The target was a DUF2969 domain-containing protein from Vagococcus elongatus, possibly a single domain of the full protein.

Target sequence: MNEKEQAKVNKMSKNKNTNKNTEIEVKEFEINKEGKLIPCYELKVGKKIIGTLEETEPKKISVIMDGETAMVVKTVEEGIEAVIRQWNLFQ

The binder was a nanobody (VHH), numbered here sequentially along its chain rather than by an antibody scheme.

Starting sequence: EVQLVESGGGLVQPGGSLRLSCAASGRTLSFSTSGWYRQAPGKGRELVAGIVTILGDTGYADSVKGRFTISRDNAKNTLYLQMNSLRPEDTAVYYCAFRGKISANYAPELFDYWGQGTLVTVSS

The predicted pose of the binder on its target:
Amino acid sequence: MNEKEQAKVNKMSKNKNTNKNTEIEVKEFEINKEGKLIPCYELKVGKKIIGTLEETEPKKISVIMDGETAMVVKTVEEGIEAVIRQWNLFQ
Amino acid sequence: EVQLVESGGGLVQPGGSLRLSCAASGRTLSFSTSGWYRQAPGKGRELVAGIVTILGDTGYADSVKGRFTISRDNAKNTLYLQMNSLRPEDTAVYYCAFRGKISANYAPELFDYWGQGTLVTVSS
């Protein structure tokens, strides 16, 4: 199926309430690594964890997706945006 | 607990401008969906403008597009509504609302926290 045919299918199905059902919850917590408290952020859609952020140092936030560090960013906002963007690409 | 305080309402002539503010306390705006809603006497509460705070994506009611702008200041934990070219039909009590999830769904029944409202009157 080429991209034009896929775009037609996606257009025809967009009348459902999919956007109203897409909600991302961010849970903030800390973990203890060798006596140091590390701020963490877990992103979920329903029960599914779509990404986790760990602020290991100031301005050094590991973005973890599928159990692996996918990138390192400088702010929590950048990390959350990256997780959401990546998740939308693999829907 | 989240507390929301609106300010900036008042009496203004048609064609005028007002800027509403919503100061949030108890929780940061960063991981929220926020919006401005209004309710005129005898009518239901309607969406004016919404924003997905961390992403900056916005949505507007058709009746206010091009005249109103929603924005935020994360450092002040404050949501804004700039209202330009005001009309008598914009007269209403304006409420800010917050939801602790990232979502583009601005349905008012989904919001957990509401301010007490600020009155905007547009009259000659």
């Amino acid at each position: 199926m080429n991209e034009k045919e896929q775009a037609k299918v996606n257009k025809m199905s967009k009348n459902k309430n999919t956007n109203k059902n897409t909600e991302i919850e961010v849970k903030e917590f800390e973990i203890n690594k060798e006596g140091k408290l590390i701020p963490c952020y877990e992103l979920k859609v329903g029960k599914k964890i779509i990404g986790t952020l760990e602020e290991t140092e100031p301005k050094k936030i590991s973005v973890i997706m599928d159990g692996e560090t996918a990138m390192v960013v400088k702010t929590v906002e950048e990390g959350i945006e990256a997780v959401i963007r990546q998740w939308n690409l693999f829907q | 607990e989240v507390q929301l305080v609106e300010s900036g309402g008042g009496l203004v002539q048609p064609g005028g401008s007002l800027r509403l503010s919503c100061a949030a306390s108890g929780r940061t705006l960063s991981f929220s969906t926020s919006g401005w809603y209004r309710q005129a006497p005898g009518k239901g509460r309607e969406l004016v403008a919404g924003i997905v705070t961390i992403l900056g994506d916005t949505g507007y009611a058709d009746s206010v597009k091009g005249r109103f702008t929603i924005s935020r200041d994360n450092a002040k934990n404050t949501l804004y509504l700039q209202m330009n070219s005001l009309r008598p039909e914009d007269t209403a009590v304006y409420y800010c609302a917050f939801r602790g999830k990232i979502s583009a769904n601005y349905a008012p029944e989904l919001f957990d926290y509401w301010g007490q409202g600020t009155l905007v009157t547009v009259s000659s």

The site on the target comprised a loop (Lys20 to Ile24), strand residues (Glu25, Val26, Glu28, Tyr41) and helical residues (Val76, Glu77, Ile80, Glu81, Ile84), mixing hydrophobic side chains with many acidic ones. All structures and binding effects were computed, not measured. Each round mutated the incumbent, the best design so far.

## Round 1: Phe31Ser

Phe31, in the binder's CDR1, lay against target Val26, Glu28, Tyr41, Val76 and Ile80. Predicted effect on affinity, Phe31Ser: none, so the incumbent stayed.

Ser31 touched Val26 and hydrogen-bonded to Glu28. The binder shifted, its Arg27 and Thr28 gaining hydrogen bonds to the target strand while its Leu55 and Ile102 lost packing. The new polar contacts probably offset the missing ring.

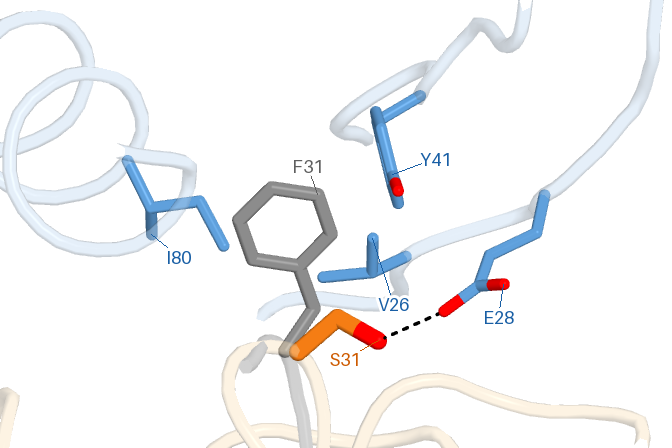
Phe31Ser near target Val26, Glu28, Tyr41 and Ile80, with the old binder laid onto the new pose (old side chain gray, new orange, target blue). Only one of the repeated predictions is pictured each time, with dashes for its possible hydrogen bonds; the text follows the consensus of the predictions, so the two can differ.

## Round 2: Ile54Pro

Binder Ile54, in CDR2, rested on Glu77 and Ile80 of the target helix. In simulations of the complex, the Ile54Pro variant was predicted to bind about as favorably as the incumbent, which was retained.

Although the pose moved, Pro54 reached the same residues, suggesting that another compact, nonpolar side chain could do the job.

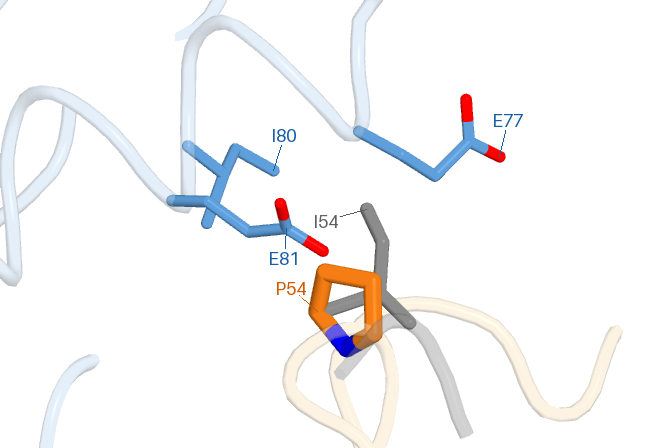
Ile54Pro beside target Glu77, Ile80 and Glu81.

## Round 3: Phe31His

Phe31His replaced the binder ring that covered target Val26, Tyr41, Val76 and Ile80. With this mutation, the binder was predicted to hold the target less tightly.

No reliable pose emerged. The polar imidazole may have suited this hydrophobic patch poorly while being too large to allow the rearrangement seen with serine.

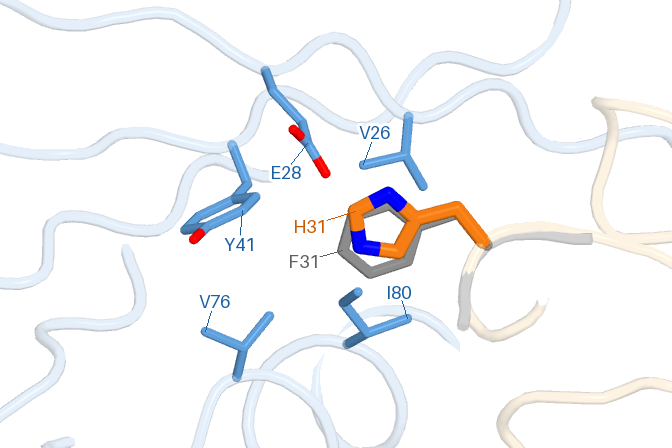
Phe31His laid onto the earlier pose, with target Val26, Glu28, Tyr41, Val76 and Ile80.

## Round 4: Ser103Arg

Binder Ser103, in CDR3, sat against target Glu23. Predicted binding verdict, Ser103Arg: worsened.

The variant could not be placed with confidence. Arginine might seem a natural partner for glutamate, but its long side chain may have lacked room beside the target loop.

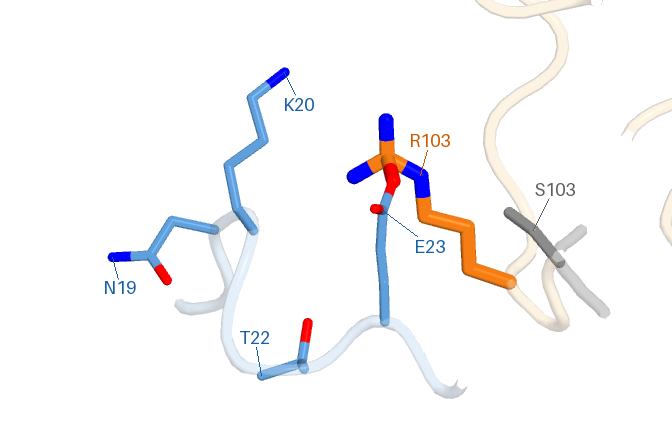
Ser103Arg near target Asn19, Lys20, Thr22 and Glu23.

## Round 5: Ser103Arg + Asn105Tyr

Ser103Arg + Asn105Tyr changed the CDR3 residues that touched target Glu23 and Lys20, respectively. The expected effect on affinity was detrimental.

The pose was again uncertain. Since Ser103Arg was unfavorable alone, the result showed only that tyrosine did not rescue it.

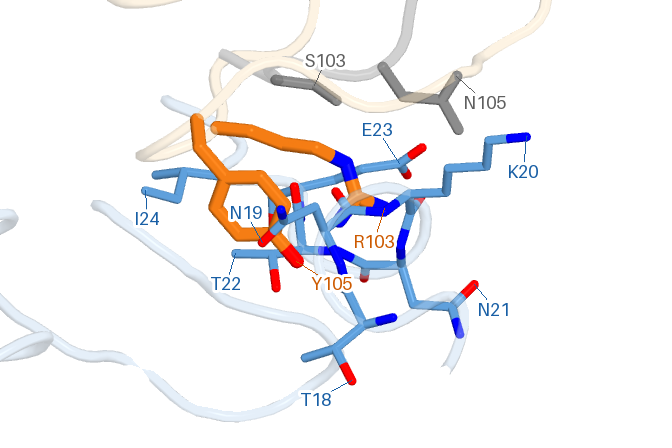
Ser103Arg + Asn105Tyr laid onto the earlier pose, beside target Thr18 to Ile24.

## Round 6: Phe31Asn

Phe31Asn put a small amide in place of the binder ring on the target's Val26, Tyr41, Val76 and Ile80 patch. In simulations, the variant was predicted to bind less favorably than the incumbent.

No dependable pose was found. Asparagine presumably gave up hydrophobic packing without gaining serine's compensating hydrogen bonds.

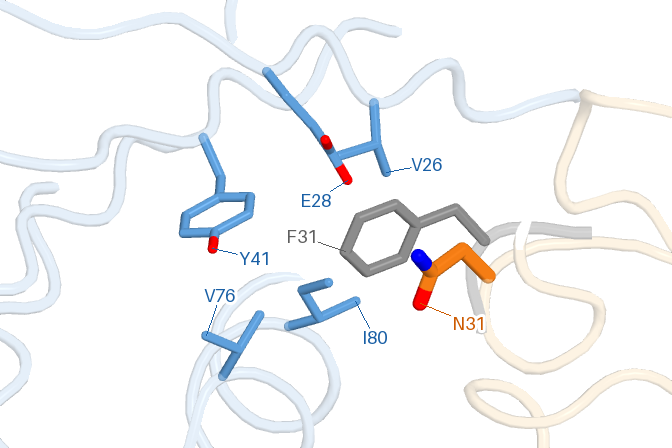
Phe31Asn laid onto the earlier pose, with target Val26, Glu28, Tyr41, Val76 and Ile80.

## Round 7: Arg99Lys

Binder Arg99, in CDR3, packed against target Glu23 and formed a salt bridge with it. With Arg99Lys, the modelled binder appeared to bind more tightly, and it became the incumbent.

Lys99 kept the salt bridge as the pose shifted. Binder Ser103 gained a hydrogen bond to Glu23, Ile102 exchanged packing on target Ile24 for Ile80, and Leu55 left target Ile84. The slimmer cation may have let CDR3 settle more closely around Glu23.

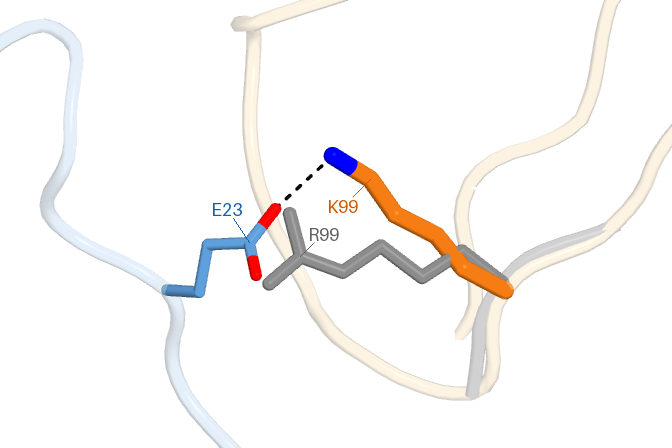
Arg99Lys beside target Glu23, with the old binder laid onto the new pose.

## Round 8: Ser32Leu + Lys101Ser

Binder Ser32, in CDR1, had no steady target contact, while Lys101, in CDR3, lay against target Glu23 and Glu25 and formed a salt bridge with Glu23. Predicted binding verdict, Ser32Leu + Lys101Ser: greatly improved. Both mutations were carried forward.

Leu32 packed against target Val26, and Ser101 hydrogen-bonded to Glu23 while still touching Glu25. In the shifted pose, binder Arg27 and Gly100 hydrogen-bonded to the Val26 backbone and Ile54 reached Glu81, although Phe31, Leu55 and Ile102 each lost some packing. Better burial of Val26 and closer backbone pairing plausibly outweighed the lost salt bridge, but neither mutation was tested alone.

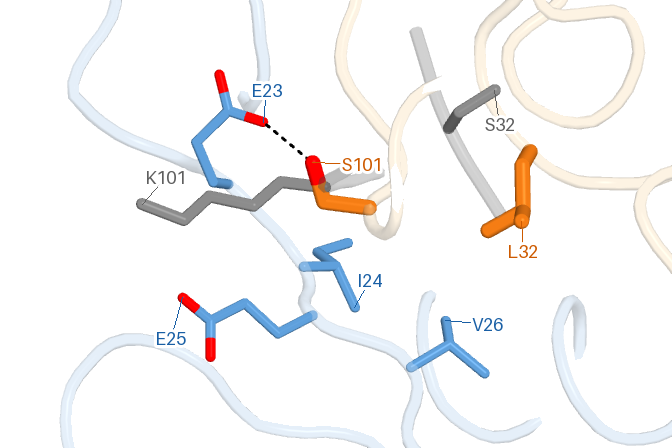
Ser32Leu + Lys101Ser with target Glu23, Ile24, Glu25 and Val26.

## Round 9: Gly100Ser

Binder Gly100, in CDR3, shared a backbone hydrogen bond with target Val26. No effect on affinity was expected from Gly100Ser, and glycine stayed.

Ser100 preserved the bond, and binder Leu55 regained target Ile84. A main-chain contact could apparently tolerate a small added side chain.

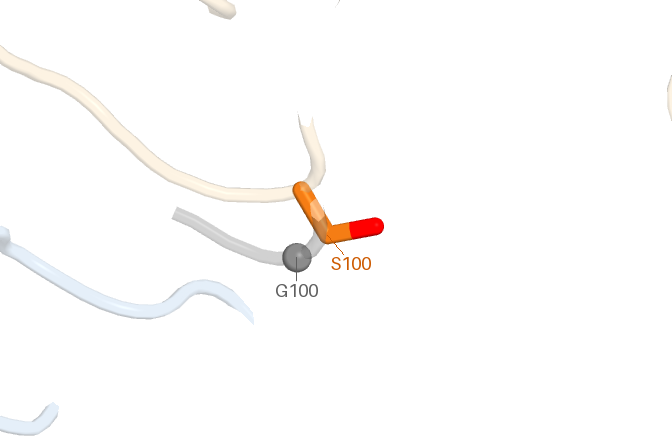
Gly100Ser, with no target residue close enough to be drawn.

## Round 10: Ile54Phe

Binder Ile54 now contacted Glu77, Ile80 and Glu81 on the target helix. In simulations, the Ile54Phe variant was predicted to bind far less favorably than the incumbent.

Phe54 touched Ile80 and Ile84 but lost both glutamates. Given the earlier tolerance of proline, the ring was probably too bulky to sit as the compact side chains had.

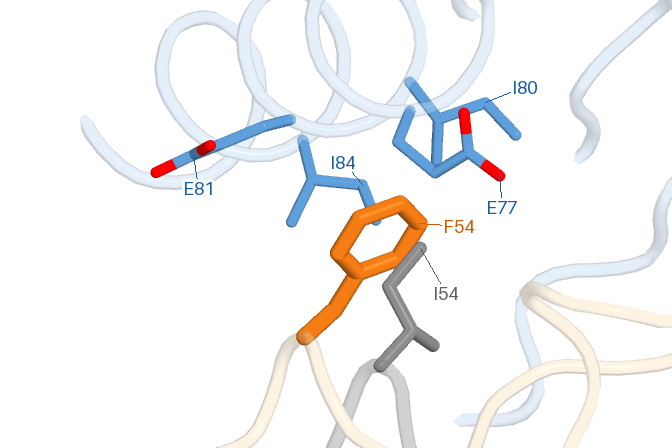
Ile54Phe against target Glu77, Ile80, Glu81 and Ile84.

## Round 11: Thr58Ile

Binder Thr58, in CDR2, made no lasting contact with the target. With Thr58Ile, the binder was predicted to bind about as tightly, so the mutation was not kept.

Ile58 made none either, which probably explained the indifference, although the pose moved and binder Phe31 reached target Glu77.

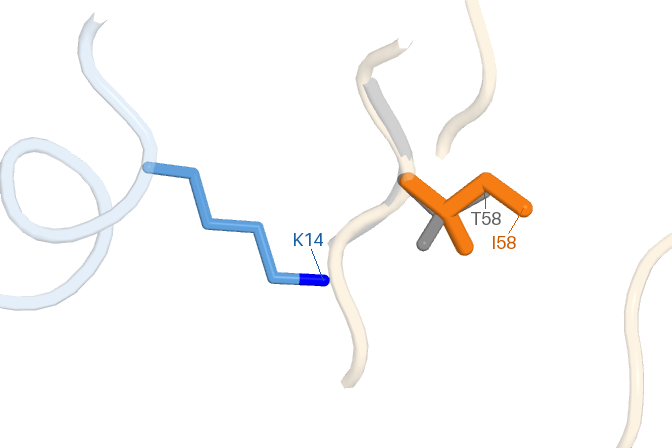
Thr58Ile near target Lys14, with the old binder laid onto the new pose.

## Round 12: Gly56Ser

Gly56, also in the binder's CDR2, had no consistent partner on the target. Predicted binding verdict, Gly56Ser: steady, and the incumbent stood.

Ser56 likewise stayed clear of the target, its hydroxyl apparently finding nothing to bind.

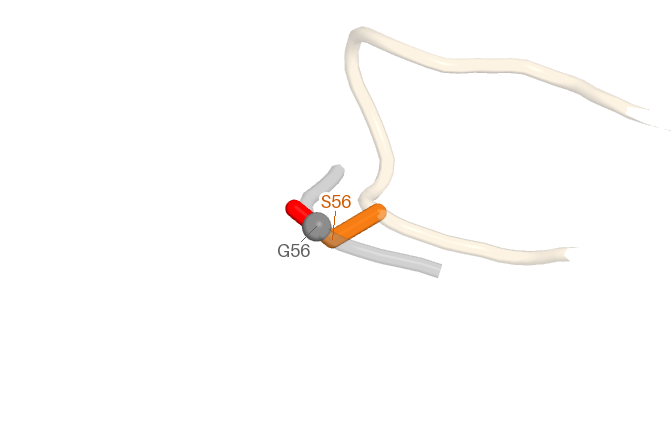
Gly56Ser, with no target residue near enough to be drawn.

## Round 13: Asn105Ser

Binder Asn105 by now only grazed target Lys20 and Glu23. The predicted effect of Asn105Ser on affinity was beneficial, and the variant became the incumbent.

Ser105 itself only brushed Asn21 and Glu23. However, binder Leu55 gained packing and a backbone hydrogen bond with target Lys20, and Ser103 packed against Asn21. The benefit was probably indirect, the smaller side chain letting the target loop approach.

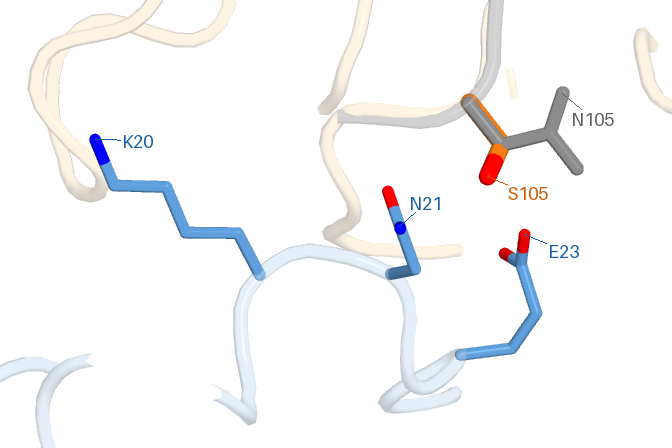
Asn105Ser beside target Lys20, Asn21 and Glu23.

## Round 14: Gly56Ser

Gly56Ser was tried on the new incumbent, in which binder Gly56 lightly touched target Lys20. In simulations, the variant was predicted to bind about as favorably and was not adopted.

Ser56 made the same glancing contact, probably too marginal to matter.

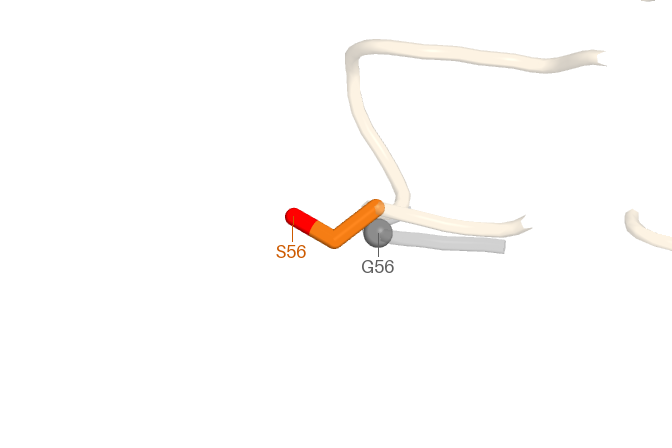
Gly56Ser in the new background, with no target residue close enough to be drawn.

## Round 15: Pro108Ala

Binder Pro108, in CDR3, had no stable contact with the target. With Pro108Ala, the modelled binder appeared to bind about as tightly, and proline stayed.

Ala108 also remained off the interface, suggesting that the loop did not depend on proline's rigidity.

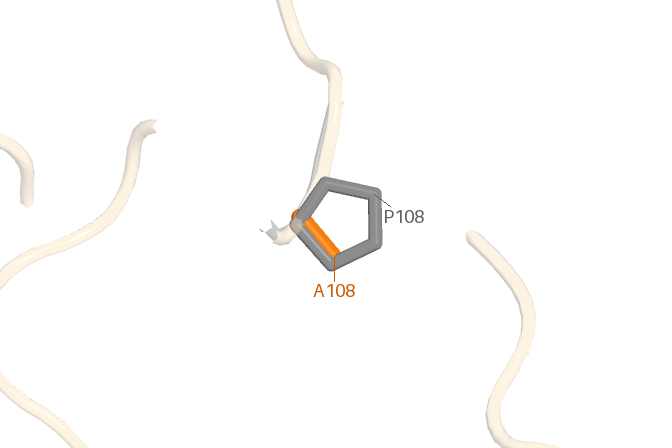
Pro108Ala, with no target residue within drawing range.

## Round 16: Phe31Pro + Gly100Ser

Binder Phe31 covered target Val26, Tyr41, Val76 and Ile80, and Gly100 paired with the Val26 backbone. Predicted binding verdict, Phe31Pro + Gly100Ser: much worsened.

No credible pose was obtained. Gly100Ser had been neutral on an earlier incumbent, so proline was the likelier cause: it removed the aromatic ring and may have restricted CDR1 from rearranging as it did with Ser31.

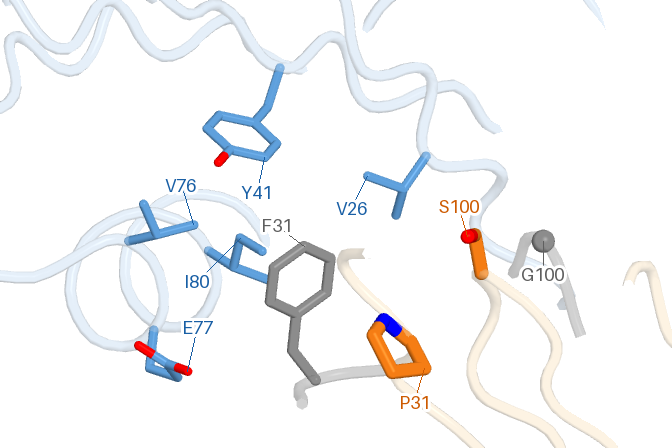
Phe31Pro + Gly100Ser laid onto the earlier pose, with target Val26, Tyr41, Val76, Glu77 and Ile80.

## The final design

The best design was the incumbent from round 13, carrying Ser32Leu + Arg99Lys + Lys101Ser + Asn105Ser. It was predicted to bind far better than the start, with a confidently modelled interface.

Final sequence: EVQLVESGGGLVQPGGSLRLSCAASGRTLSFLTSGWYRQAPGKGRELVAGIVTILGDTGYADSVKGRFTISRDNAKNTLYLQMNSLRPEDTAVYYCAFKGSISASYAPELFDYWGQGTLVTVSS

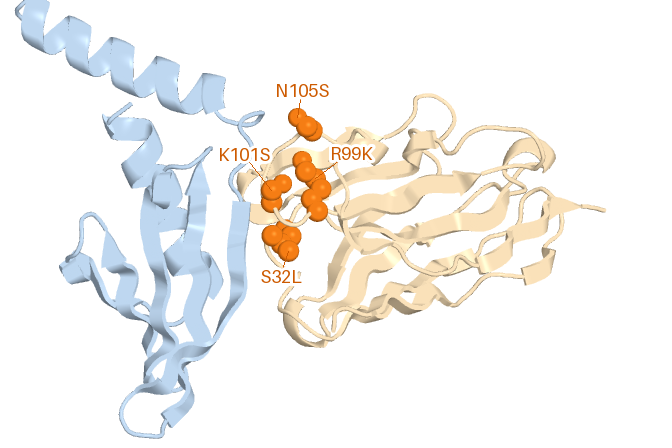
The final complex, target pale blue and binder pale orange, with the side chains that differ from the start as orange spheres.

## What the target wants

The predictions favored hydrophobic cover for the target's Val26, Tyr41, Val76 and Ile80 patch, supplied by binder Phe31, with Leu32 and Ile102 also on Val26. Against the helix, they favored a compact nonpolar residue at binder position 54.

Around target Glu23, they favored lysine at binder position 99 and small hydroxyl side chains at 101 and 103, with serine at 105 beside the loop. More positive charge was not automatically better. Backbone hydrogen bonds joined binder Gly100, Ile102 and Ala104 to target Val26, Ile24 and Lys20, respectively. Binder Leu55 also held Lys20, while Arg27, Thr28 and Ser30 added polar contacts with target Val26, Glu28, Tyr41 and Glu77.

The predictions disfavored histidine, asparagine and probably proline at binder position 31, where serine only broke even, as well as phenylalanine at 54 and arginine at 103. The mutations tried at 56, 58 and 108, at or beyond the interface rim, offered no predicted gain.